Designing an antibody Fv against a bacterial DUF488 family protein

The site on this bacterial DUF488 family protein posed a problem of mixed charge. Acidic and basic side chains lay among a few aromatic and aliphatic ones, so a group attracted by one residue could be repelled by its neighbour. Any charge buried at the interface also had to repay the cost of shedding water.

Target sequence: MTDIRIKRIYEDAAESDGYRALVDRLWPRGISKDRAQLDEWAKDLSPSDEMRKEFGHDEDAWPHFQKAYRQHLTAKACQERMRELLEAAGDGALTLLFAAKNEERNNAIVLKDALEDMKSP

Starting Fv: VH: QVQLQESGPGLVKPSQTLSLTCSFSGFSASSSGFPVGWIRQPSGKGLEWLAHISGRRFRHYNPSLKSRLTISKDTSKNQVSLKITSVTAADTAVYFCAHNKNAEAGFDYWGQGTLVTVSS VL: DIQMTQSTSSLSASVGDRVTITCRASQSIDKNLNWYQQKPGKAVKLLIYYASSLLSGVPSRFSGSGSGTDYTLTISSLQQEDFATYFCQQDLSKSKTFGQGTKLEIK

Modelled complex:
Amino acid sequence: MTDIRIKRIYEDAAESDGYRALVDRLWPRGISKDRAQLDEWAKDLSPSDEMRKEFGHDEDAWPHFQKAYRQHLTAKACQERMRELLEAAGDGALTLLFAAKNEERNNAIVLKDALEDMKSP
Amino acid sequence: QVQLQESGPGLVKPSQTLSLTCSFSGFSASSSGFPVGWIRQPSGKGLEWLAHISGRRFRHYNPSLKSRLTISKDTSKNQVSLKITSVTAADTAVYFCAHNKNAEAGFDYWGQGTLVTVSS
Amino acid sequence: DIQMTQSTSSLSASVGDRVTITCRASQSIDKNLNWYQQKPGKAVKLLIYYASSLLSGVPSRFSGSGSGTDYTLTISSLQQEDFATYFCQQDLSKSKTFGQGTKLEIK
């Protein structure tokens, strides 16, 4: 039973974060690899460059982005990678890291919801 | 200045375990997020990525070789090691270690390579 | 995993020529593609990352382009020191797969 969390990559890493995975397509500005303390940069689970540019932090684009990204995550390759993330975290925490300032409307939230659905038999 | 240097046995007999060590400077094995990878090149052929290690526990292996590979790090010695079990002549190659220092770049620092020959 | 194909294994060219080397991915890699140069007996050298970004210290005659599945490395005016083998590599997925290489030879 993986505890799935989201956290801005700019916040300090903590051991309670468990397995730390960056889910942004681009490397966050101003963050060194030493500071990020990642277990994994899961670029292949992040939104495509096209989806990211279309969203552009526009709140009016959020419903469309959410739907498009959820649909993208249904692909067999994405589903396999999502299972791998859950397995890597095991019974501990899986912390999805992201750079966006809007903590309620971002790619990590969408991925978290998809992973929670996957945990349900 | 980032520098990497491979060391290995030179010659290994078939069925034995090949052990390789990458010694490096200019970054620390205790630093999380710093990938070190192993790549090999058989004579006259292309580059084959074998494995890399980064962060606390992230280890990823070439799927075609996964059952034979083990990558590890020794933070006290500032080293990364690769073991390949049950070697055959197909494992004869120059072995490179490489580092991805710049987050946006690929393997931007490479060792000079070490030749390993598998022969009876 | 994502396969990288360099359909041309060798090219012959003369100093001053414009040379293009191609690389194709088995699926879209969203510009997560790097180019490397290897000369005989020498260490491998990164030239270009993220499809088109030139690493500091690499001569400006090198350029990269492409998106999706199709990528190219271009040398605008070939120099003597550019005769080498060139490899593409994807780094979108966990596996860091290389192309087979394209050897650039003196004509």
């Amino acid at each position: 039973m993986t505890d799935i969390r989201i956290k801005r990559i700019y916040e300090d890493a903590a051991e309670s974060d468990g397995y730390r995975a960056l889910v942004d397509r681009l490397w966050p500005r101003g963050i060194s690899k030493d500071r990020a303390q990642l277990d994994e940069w899961a670029k292949d689970l992040s939104p495509s460059d096209e989806m990211r540019k279309e969203f552009g932090h526009d709140e009016d684009a959020w419903p469309h982005f959410q739907k498009a990204y959820r649909q993208h995550l249904t692909a067999k390759a994405c589903q396999e990678r999502m299972r791998e993330l859950l397995e890597a975290a095991g019974d501990g925490a899986l912390t999805l890291l992201f750079a966006a300032k809007n903590e309620e409307r971002n790619n990590a939230i969408v991925l978290k919801d998809a992973l929670e659905d996957m945990k349900s038999p | 200045q980032v520098q990497l240097q491979e060391s290995g046995p030179g010659l290994v007999k078939p069925s034995q375990t090949l052990s390789l060590t990458c010694s490096f400077s200019g970054f620390s094995a205790s630093s999380s997020g710093f990938p070190v990878g192993w790549i090999r090149q058989p004579s006259g052929k292309g580059l084959e990525w074998l494995a890399h290690i980064s962060g606390r526990r992230f280890r990823h292996y070439n799927p075609s070789l996964k059952s034979r590979l083990t990558i590890s790090k020794d933070t006290s010695k500032n080293q990364v090691s690769l073991k390949i079990t049950s070697v055959t002549a197909a494992d004869t190659a120059v072995y490179f270690c490489a580092h991805n220092k710049n987050a946006e770049a690929g393997f931007d620092y490479w060792g000079q390579g070490t030749l390993v020959t598998v022969s009876s | 995993d994502i396969q990288m194909t360099q359909s041309t294994s060798s090219l012959s060219a003369s100093v001053g020529d414009r040379v293009t080397i191609t690389c194709r991915a088995s699926q879209s890699i969203d510009k997560n593609l790097n180019w490397y140069q290897q000369k005989p007996g020498k260490a491998v050298k990164l030239l270009i990352y993220y499809a088109s970004s030139l690493l500091s210290g690499v001569p400006s005659r090198f350029s990269g382009s492409g998106s999706g599945t199709d990528y190219t490395l271009t040398i605008s005016s070939l120099q003597q020191e550019d005769f080498a083998t060139y490899f593409c590599q994807q780094d979108l997925s966990k596996s860091k797969t290389f192309g087979q290489g394209t050897k650039l030879e003196i004509k």

All structures and binding outcomes here were computed, and none was measured. Binder residues are labelled heavy or light, and all others belong to the target. Numbering runs sequentially along each chain and follows no antibody scheme. Each mutant was made from, and compared with, the current lead, initially the starting Fv.

Mutant 1. Light p.Asp30Asn replaced a CDR-L1 aspartate that lay against Arg25, formed a salt bridge with it and hydrogen-bonded to the Asp49 backbone. The mutant ranked worse and was set aside. It could not be placed reliably on the target. Since asparagine has nearly the same shape, losing the negative charge was the likely cause.

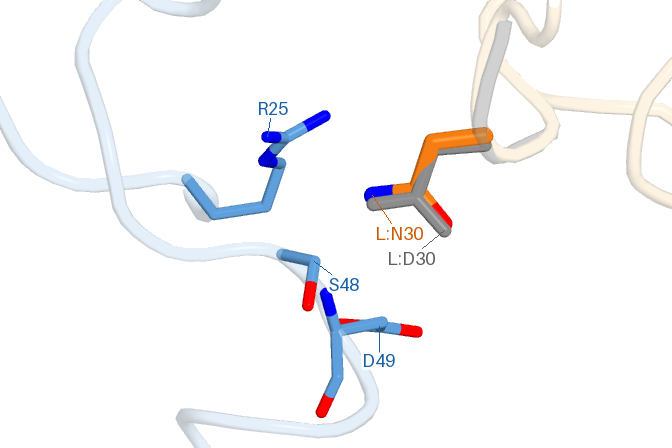
Light p.Asp30Asn overlaid on the earlier pose near Arg25, Ser48 and Asp49, with the old side chain gray, the new one orange and target residues blue. Only one of the repeated predictions is pictured each time, with dashes for its possible hydrogen bonds; the text follows the consensus of the predictions, so the two can differ.

Mutant 2. Light p.Lys94Pro replaced a CDR-L3 lysine that formed a salt bridge with Glu84 and pressed against the likewise positive Arg81. This mutant ranked far better and became the current lead. Proline still rested on Arg81, while light Asp30 gained packing with Asp49 and heavy Phe58 lost it with Asp39. Relief of charge repulsion, perhaps with a stiffer loop, probably outweighed the lost salt bridge.

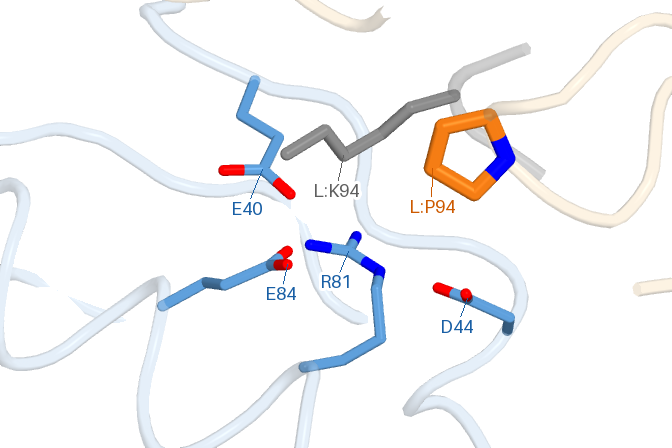
Light p.Lys94Pro with Glu40, Asp44, Arg81 and Glu84.

Mutant 3. Light p.Asp30Ile removed the aspartate that, in the current lead, paired with Arg25, touched Ser48 and Asp49, and bonded to the Asp49 backbone. It ranked far worse. No dependable binding geometry emerged, plausibly because a branched hydrocarbon could supply neither polar interaction.

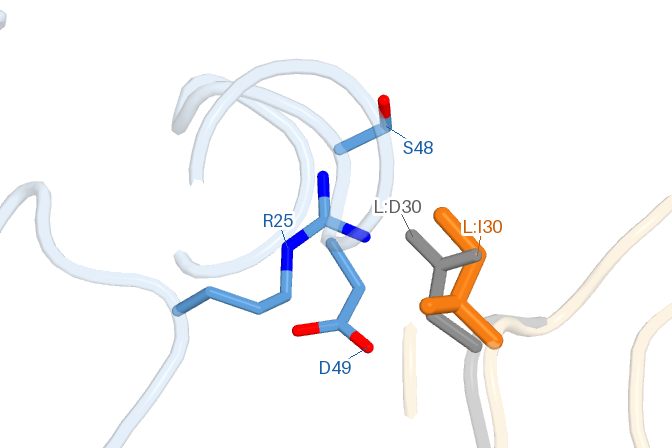
Light p.Asp30Ile overlaid on the earlier pose, with Arg25, Ser48 and Asp49.

Mutant 4. Light p.Asp30Trp put an indole in place of the same partner of Arg25, Ser48 and Asp49. The result ranked far worse, and its placement was again uncertain. With an amide, an aliphatic group and an aromatic ring all falling short, the position appeared to favor a small acid.

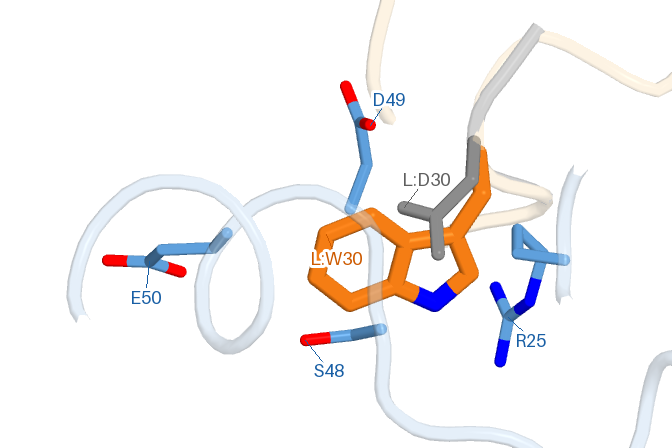
Light p.Asp30Trp overlaid on the earlier pose, with Arg25, Ser48, Asp49 and Glu50.

Mutant 5. Heavy p.Ser54Arg changed a CDR-H2 serine that only grazed Asp39. Against the current lead, it ranked far worse. The arginine made no salt bridge with that aspartate and ended up near Lys33, suggesting that repulsion, and possibly bulk, counted against it.

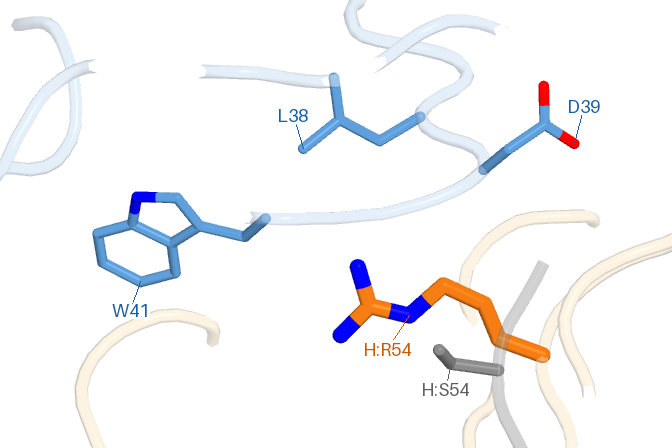
Heavy p.Ser54Arg with Leu38, Asp39 and Trp41.

Mutant 6. Heavy p.Ala103Pro in CDR-H3 came together with light p.Tyr50Phe in CDR-L2. The alanine had lain against Trp27 and Lys33, and the tyrosine against Leu26. The pair ranked better, and both were carried forward. Each new residue kept the same partners, and heavy Glu104 gained contact with Trp27. Proline may have steadied its loop, and phenylalanine may have suited the nonpolar leucine, but neither was tested alone.

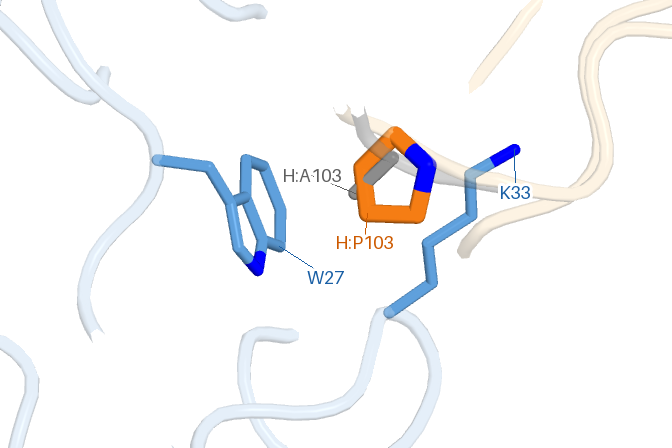
Heavy p.Ala103Pro with Trp27 and Lys33.

Mutant 7. Light p.Pro94Trp exchanged the proline resting on Arg81 for a large aromatic residue. This ranked far worse. Although tryptophan can stack against arginine, no trustworthy arrangement of the complex was found. The indole may have been too large, or the loop may have depended on proline's constraint.

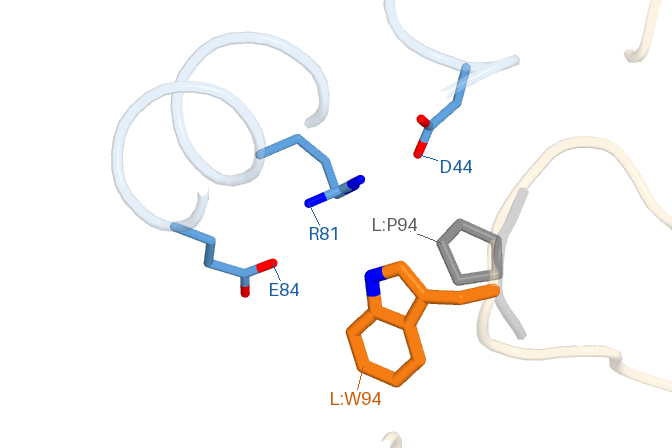
Light p.Pro94Trp with Asp44, Arg81 and Glu84.

Mutant 8. Light p.Pro94Thr replaced that same proline, the partner of Arg81, with a small polar residue. It ranked worse. Threonine only brushed Asp44 and Arg81. Elsewhere, heavy Phe34 reached Lys33 and heavy Arg57 reached Tyr19, while heavy Arg56 lost a backbone hydrogen bond with Leu38. Proline's fit or rigidity seemed to offer something beyond being small and neutral.

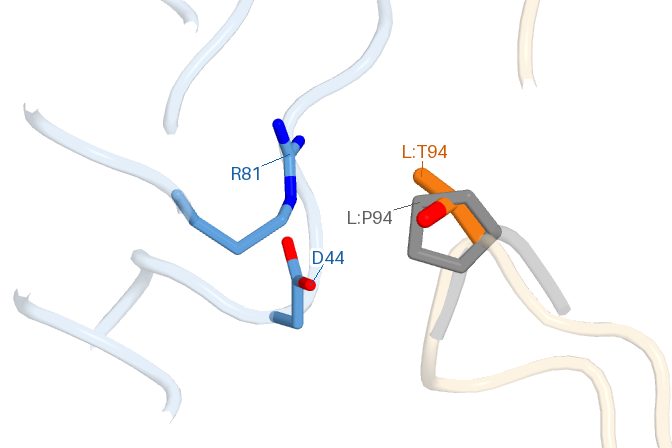
Light p.Pro94Thr with Asp44 and Arg81.

Mutant 9. Heavy p.Arg57Asn shortened a CDR-H2 residue that hydrogen-bonded to the Gly18 backbone and formed a salt bridge with Asp39. The mutant ranked worse. Asparagine held no lasting contact with the target. Heavy Phe58 shifted from Glu40 to Tyr19 and Asp39, and heavy His60 met Glu40, but this apparently did not make up for the arginine's reach and charge.

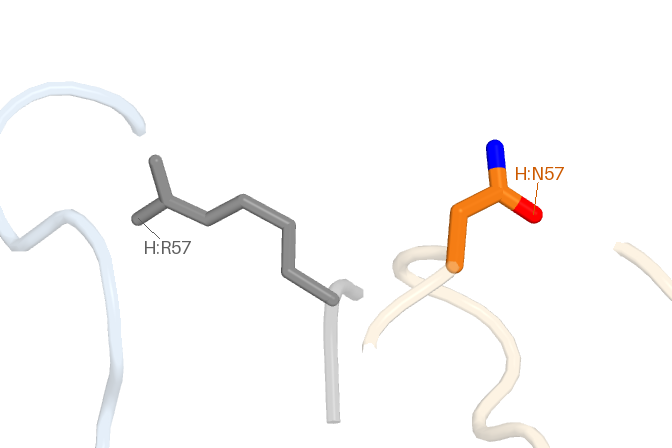
Heavy p.Arg57Asn, with the old binder overlaid on the new pose and no target residue near enough to draw.

Mutant 10. Heavy p.Arg57Asn was combined with heavy p.Phe58Lys, replacing both the arginine bonded to Gly18 and Asp39 and the ring lying against Glu40. Together they ranked worse. Asparagine again found no stable partner, and lysine settled against Tyr19 without forming a salt bridge. Light Asp30 and light Asn32 gained packing with Arg25 and Lys43, respectively. A positive charge one position along seemed no substitute for the arginine.

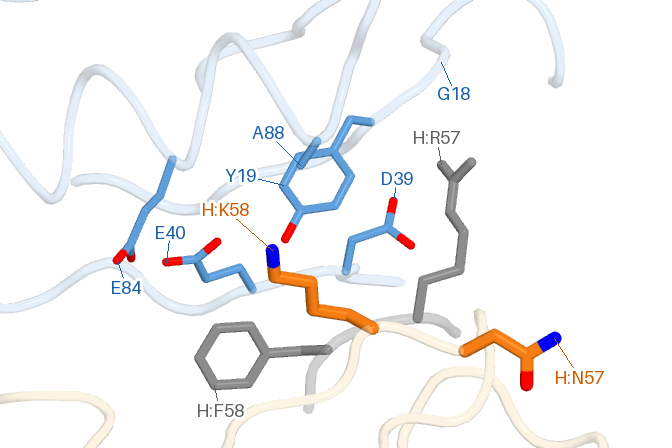
Heavy p.Phe58Lys and heavy p.Arg57Asn, with target residues including Gly18, Tyr19, Asp39 and Glu40.

Mutant 11. Heavy p.Ser32Gly removed a CDR-H1 side chain that touched Gln37. It ranked about the same, so the current lead stayed. Glycine skimmed Lys33, Asp34, Gln37 and Leu38, and heavy Glu104 lost contact with Trp27. The serine side chain probably contributed little.

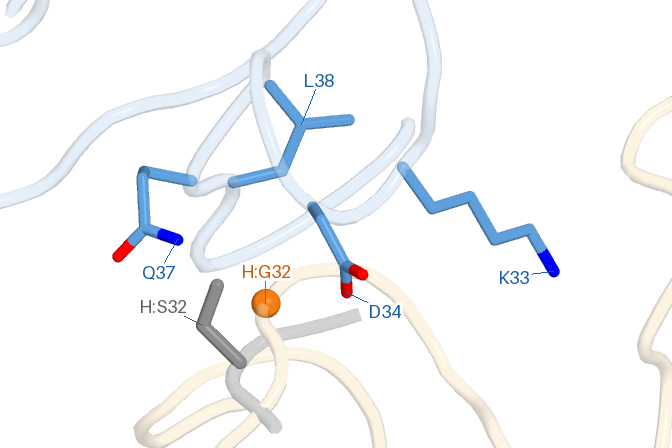
Heavy p.Ser32Gly with Lys33, Asp34, Gln37 and Leu38.

Mutant 12. Heavy p.Arg56Glu was paired with heavy p.Glu104Ile. The arginine had packed and formed a salt bridge with Asp39, bonded to the backbones of Gly18 and Leu38, and sat near the positive Arg20; the glutamate had leaned on Trp27. The double mutant ranked far worse. Heavy Glu56 made no persistent contact, and heavy Ile104 scarcely reached Trp27. Charge reversal beside Asp39 was a plausible cause, although the two effects could not be separated.

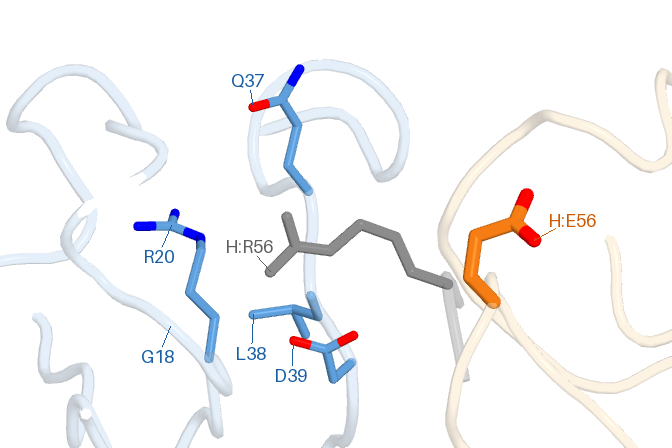
Heavy p.Arg56Glu with Gly18, Arg20, Gln37, Leu38 and Asp39.

Mutant 13. Heavy p.Ser54Tyr and light p.Pro94Ala replaced the serine grazing Asp39 and the proline against Arg81. This combination ranked far worse. Tyrosine packed against Glu40 and Trp41, and heavy Arg57 reached Tyr19, but alanine made only glancing contact with Asp44 and Arg81. Losing the proline, accommodating the tyrosine, or both may have outweighed the added packing.

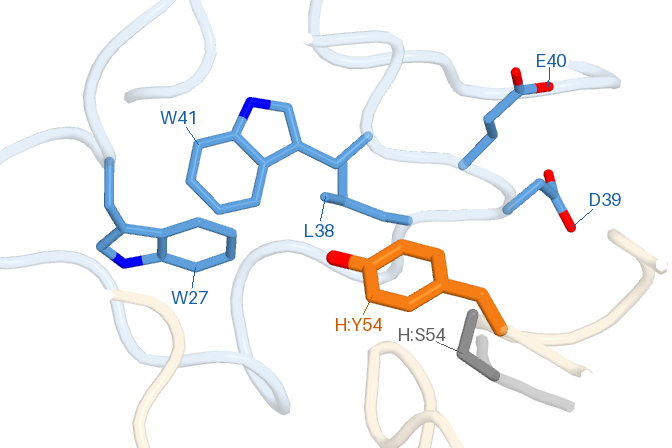
Heavy p.Ser54Tyr with Trp27, Leu38, Asp39, Glu40 and Trp41.

Mutant 14. Heavy p.Asn100Asp added a negative charge to a CDR-H3 residue whose backbone hydrogen-bonded to Lys33. It ranked worse. Yet aspartate kept that bond and added a salt bridge with Lys33, while light Asp30 gained packing with Arg25. The contacts did not explain this result.

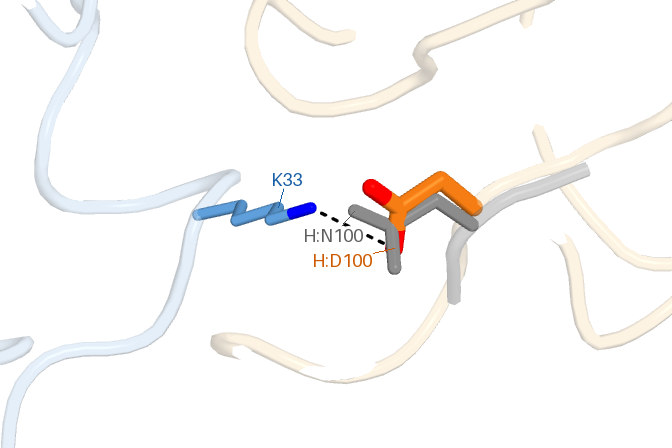
Heavy p.Asn100Asp with Lys33.

Mutant 15. Heavy p.Pro35Asp put a negative charge in place of a CDR-H1 proline that scarcely met Lys33. It ranked better and became the current lead. The aspartate formed a salt bridge with Lys33, and heavy Ser32 and heavy Gly33 gained hydrogen bonds with Asp34. Heavy Arg56 lost its backbone bond with Leu38 and its packing against Asp39. The gain probably reflected the new charge pair and a loop freer to fit Asp34.

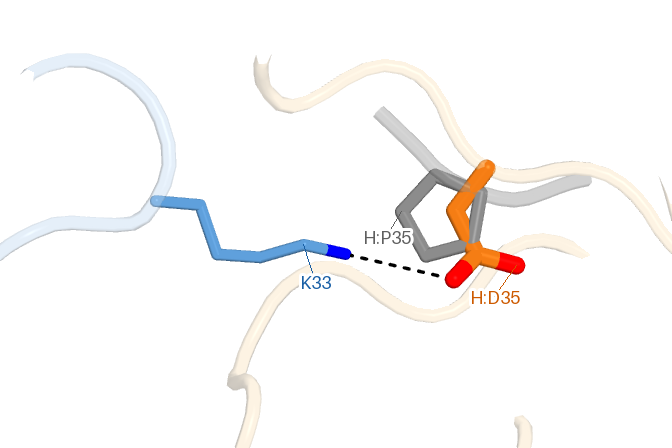
Heavy p.Pro35Asp with Lys33.

Mutant 16. Heavy p.Ser32Asn enlarged the serine that now bonded to the Asp34 backbone and touched Gln37. The ranking was essentially unchanged, and the serine was retained. Asparagine lay against Asp34 and Gln37 without that hydrogen bond. As with glycine, this suggested a tolerant position.

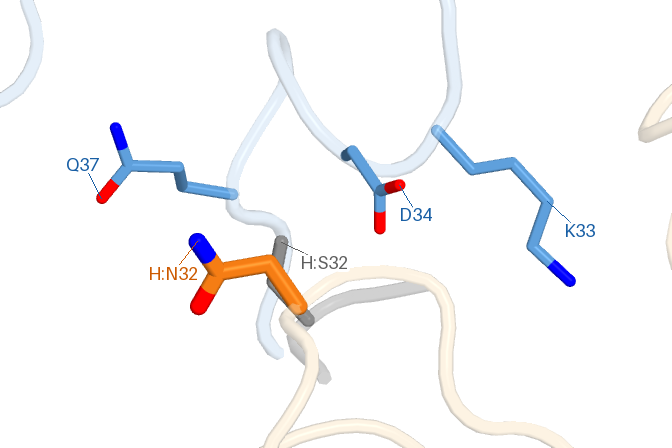
Heavy p.Ser32Asn with Lys33, Asp34 and Gln37.

The best design was mutant 15, carrying light p.Lys94Pro, light p.Tyr50Phe, heavy p.Ala103Pro and heavy p.Pro35Asp. It ranked far better than the start, and its interface was predicted with confidence.

Final Fv: VH: QVQLQESGPGLVKPSQTLSLTCSFSGFSASSSGFDVGWIRQPSGKGLEWLAHISGRRFRHYNPSLKSRLTISKDTSKNQVSLKITSVTAADTAVYFCAHNKNPEAGFDYWGQGTLVTVSS VL: DIQMTQSTSSLSASVGDRVTITCRASQSIDKNLNWYQQKPGKAVKLLIYFASSLLSGVPSRFSGSGSGTDYTLTISSLQQEDFATYFCQQDLSPSKTFGQGTKLEIK

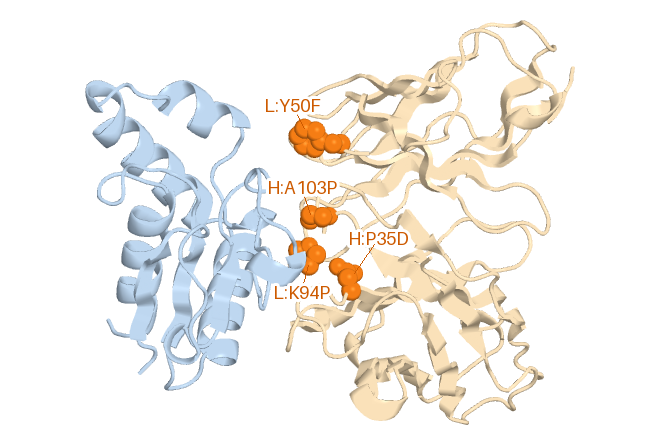
The whole final complex, with the target pale blue, the binder pale orange and side chains that differ from the start as orange spheres.

The predictions favored precisely placed complementary charges: aspartate at light 30 facing Arg25, aspartate at heavy 35 facing Lys33, and arginines at heavy 56 and 57 reaching Asp39 and the Gly18 backbone. Light Asp91 and light Asn32 held Lys43 in the model, but neither was varied. Among uncharged residues, the predictions favored proline at light 94 against Arg81, asparagine at heavy 100 and a small serine at heavy 54. Heavy Pro103 against Trp27 and light Phe50 against Leu26 were favored as a pair, while heavy 32 accepted serine, glycine or asparagine.

The predictions argued against removing the charges at light 30 or heavy 57, putting bulk at light 94 or heavy 54, and bringing positive groups close to Arg81 or Lys33. An extra salt bridge was no guarantee of better predicted binding: aspartate paired with Lys33 from both heavy 35 and heavy 100, and only the former ranked better.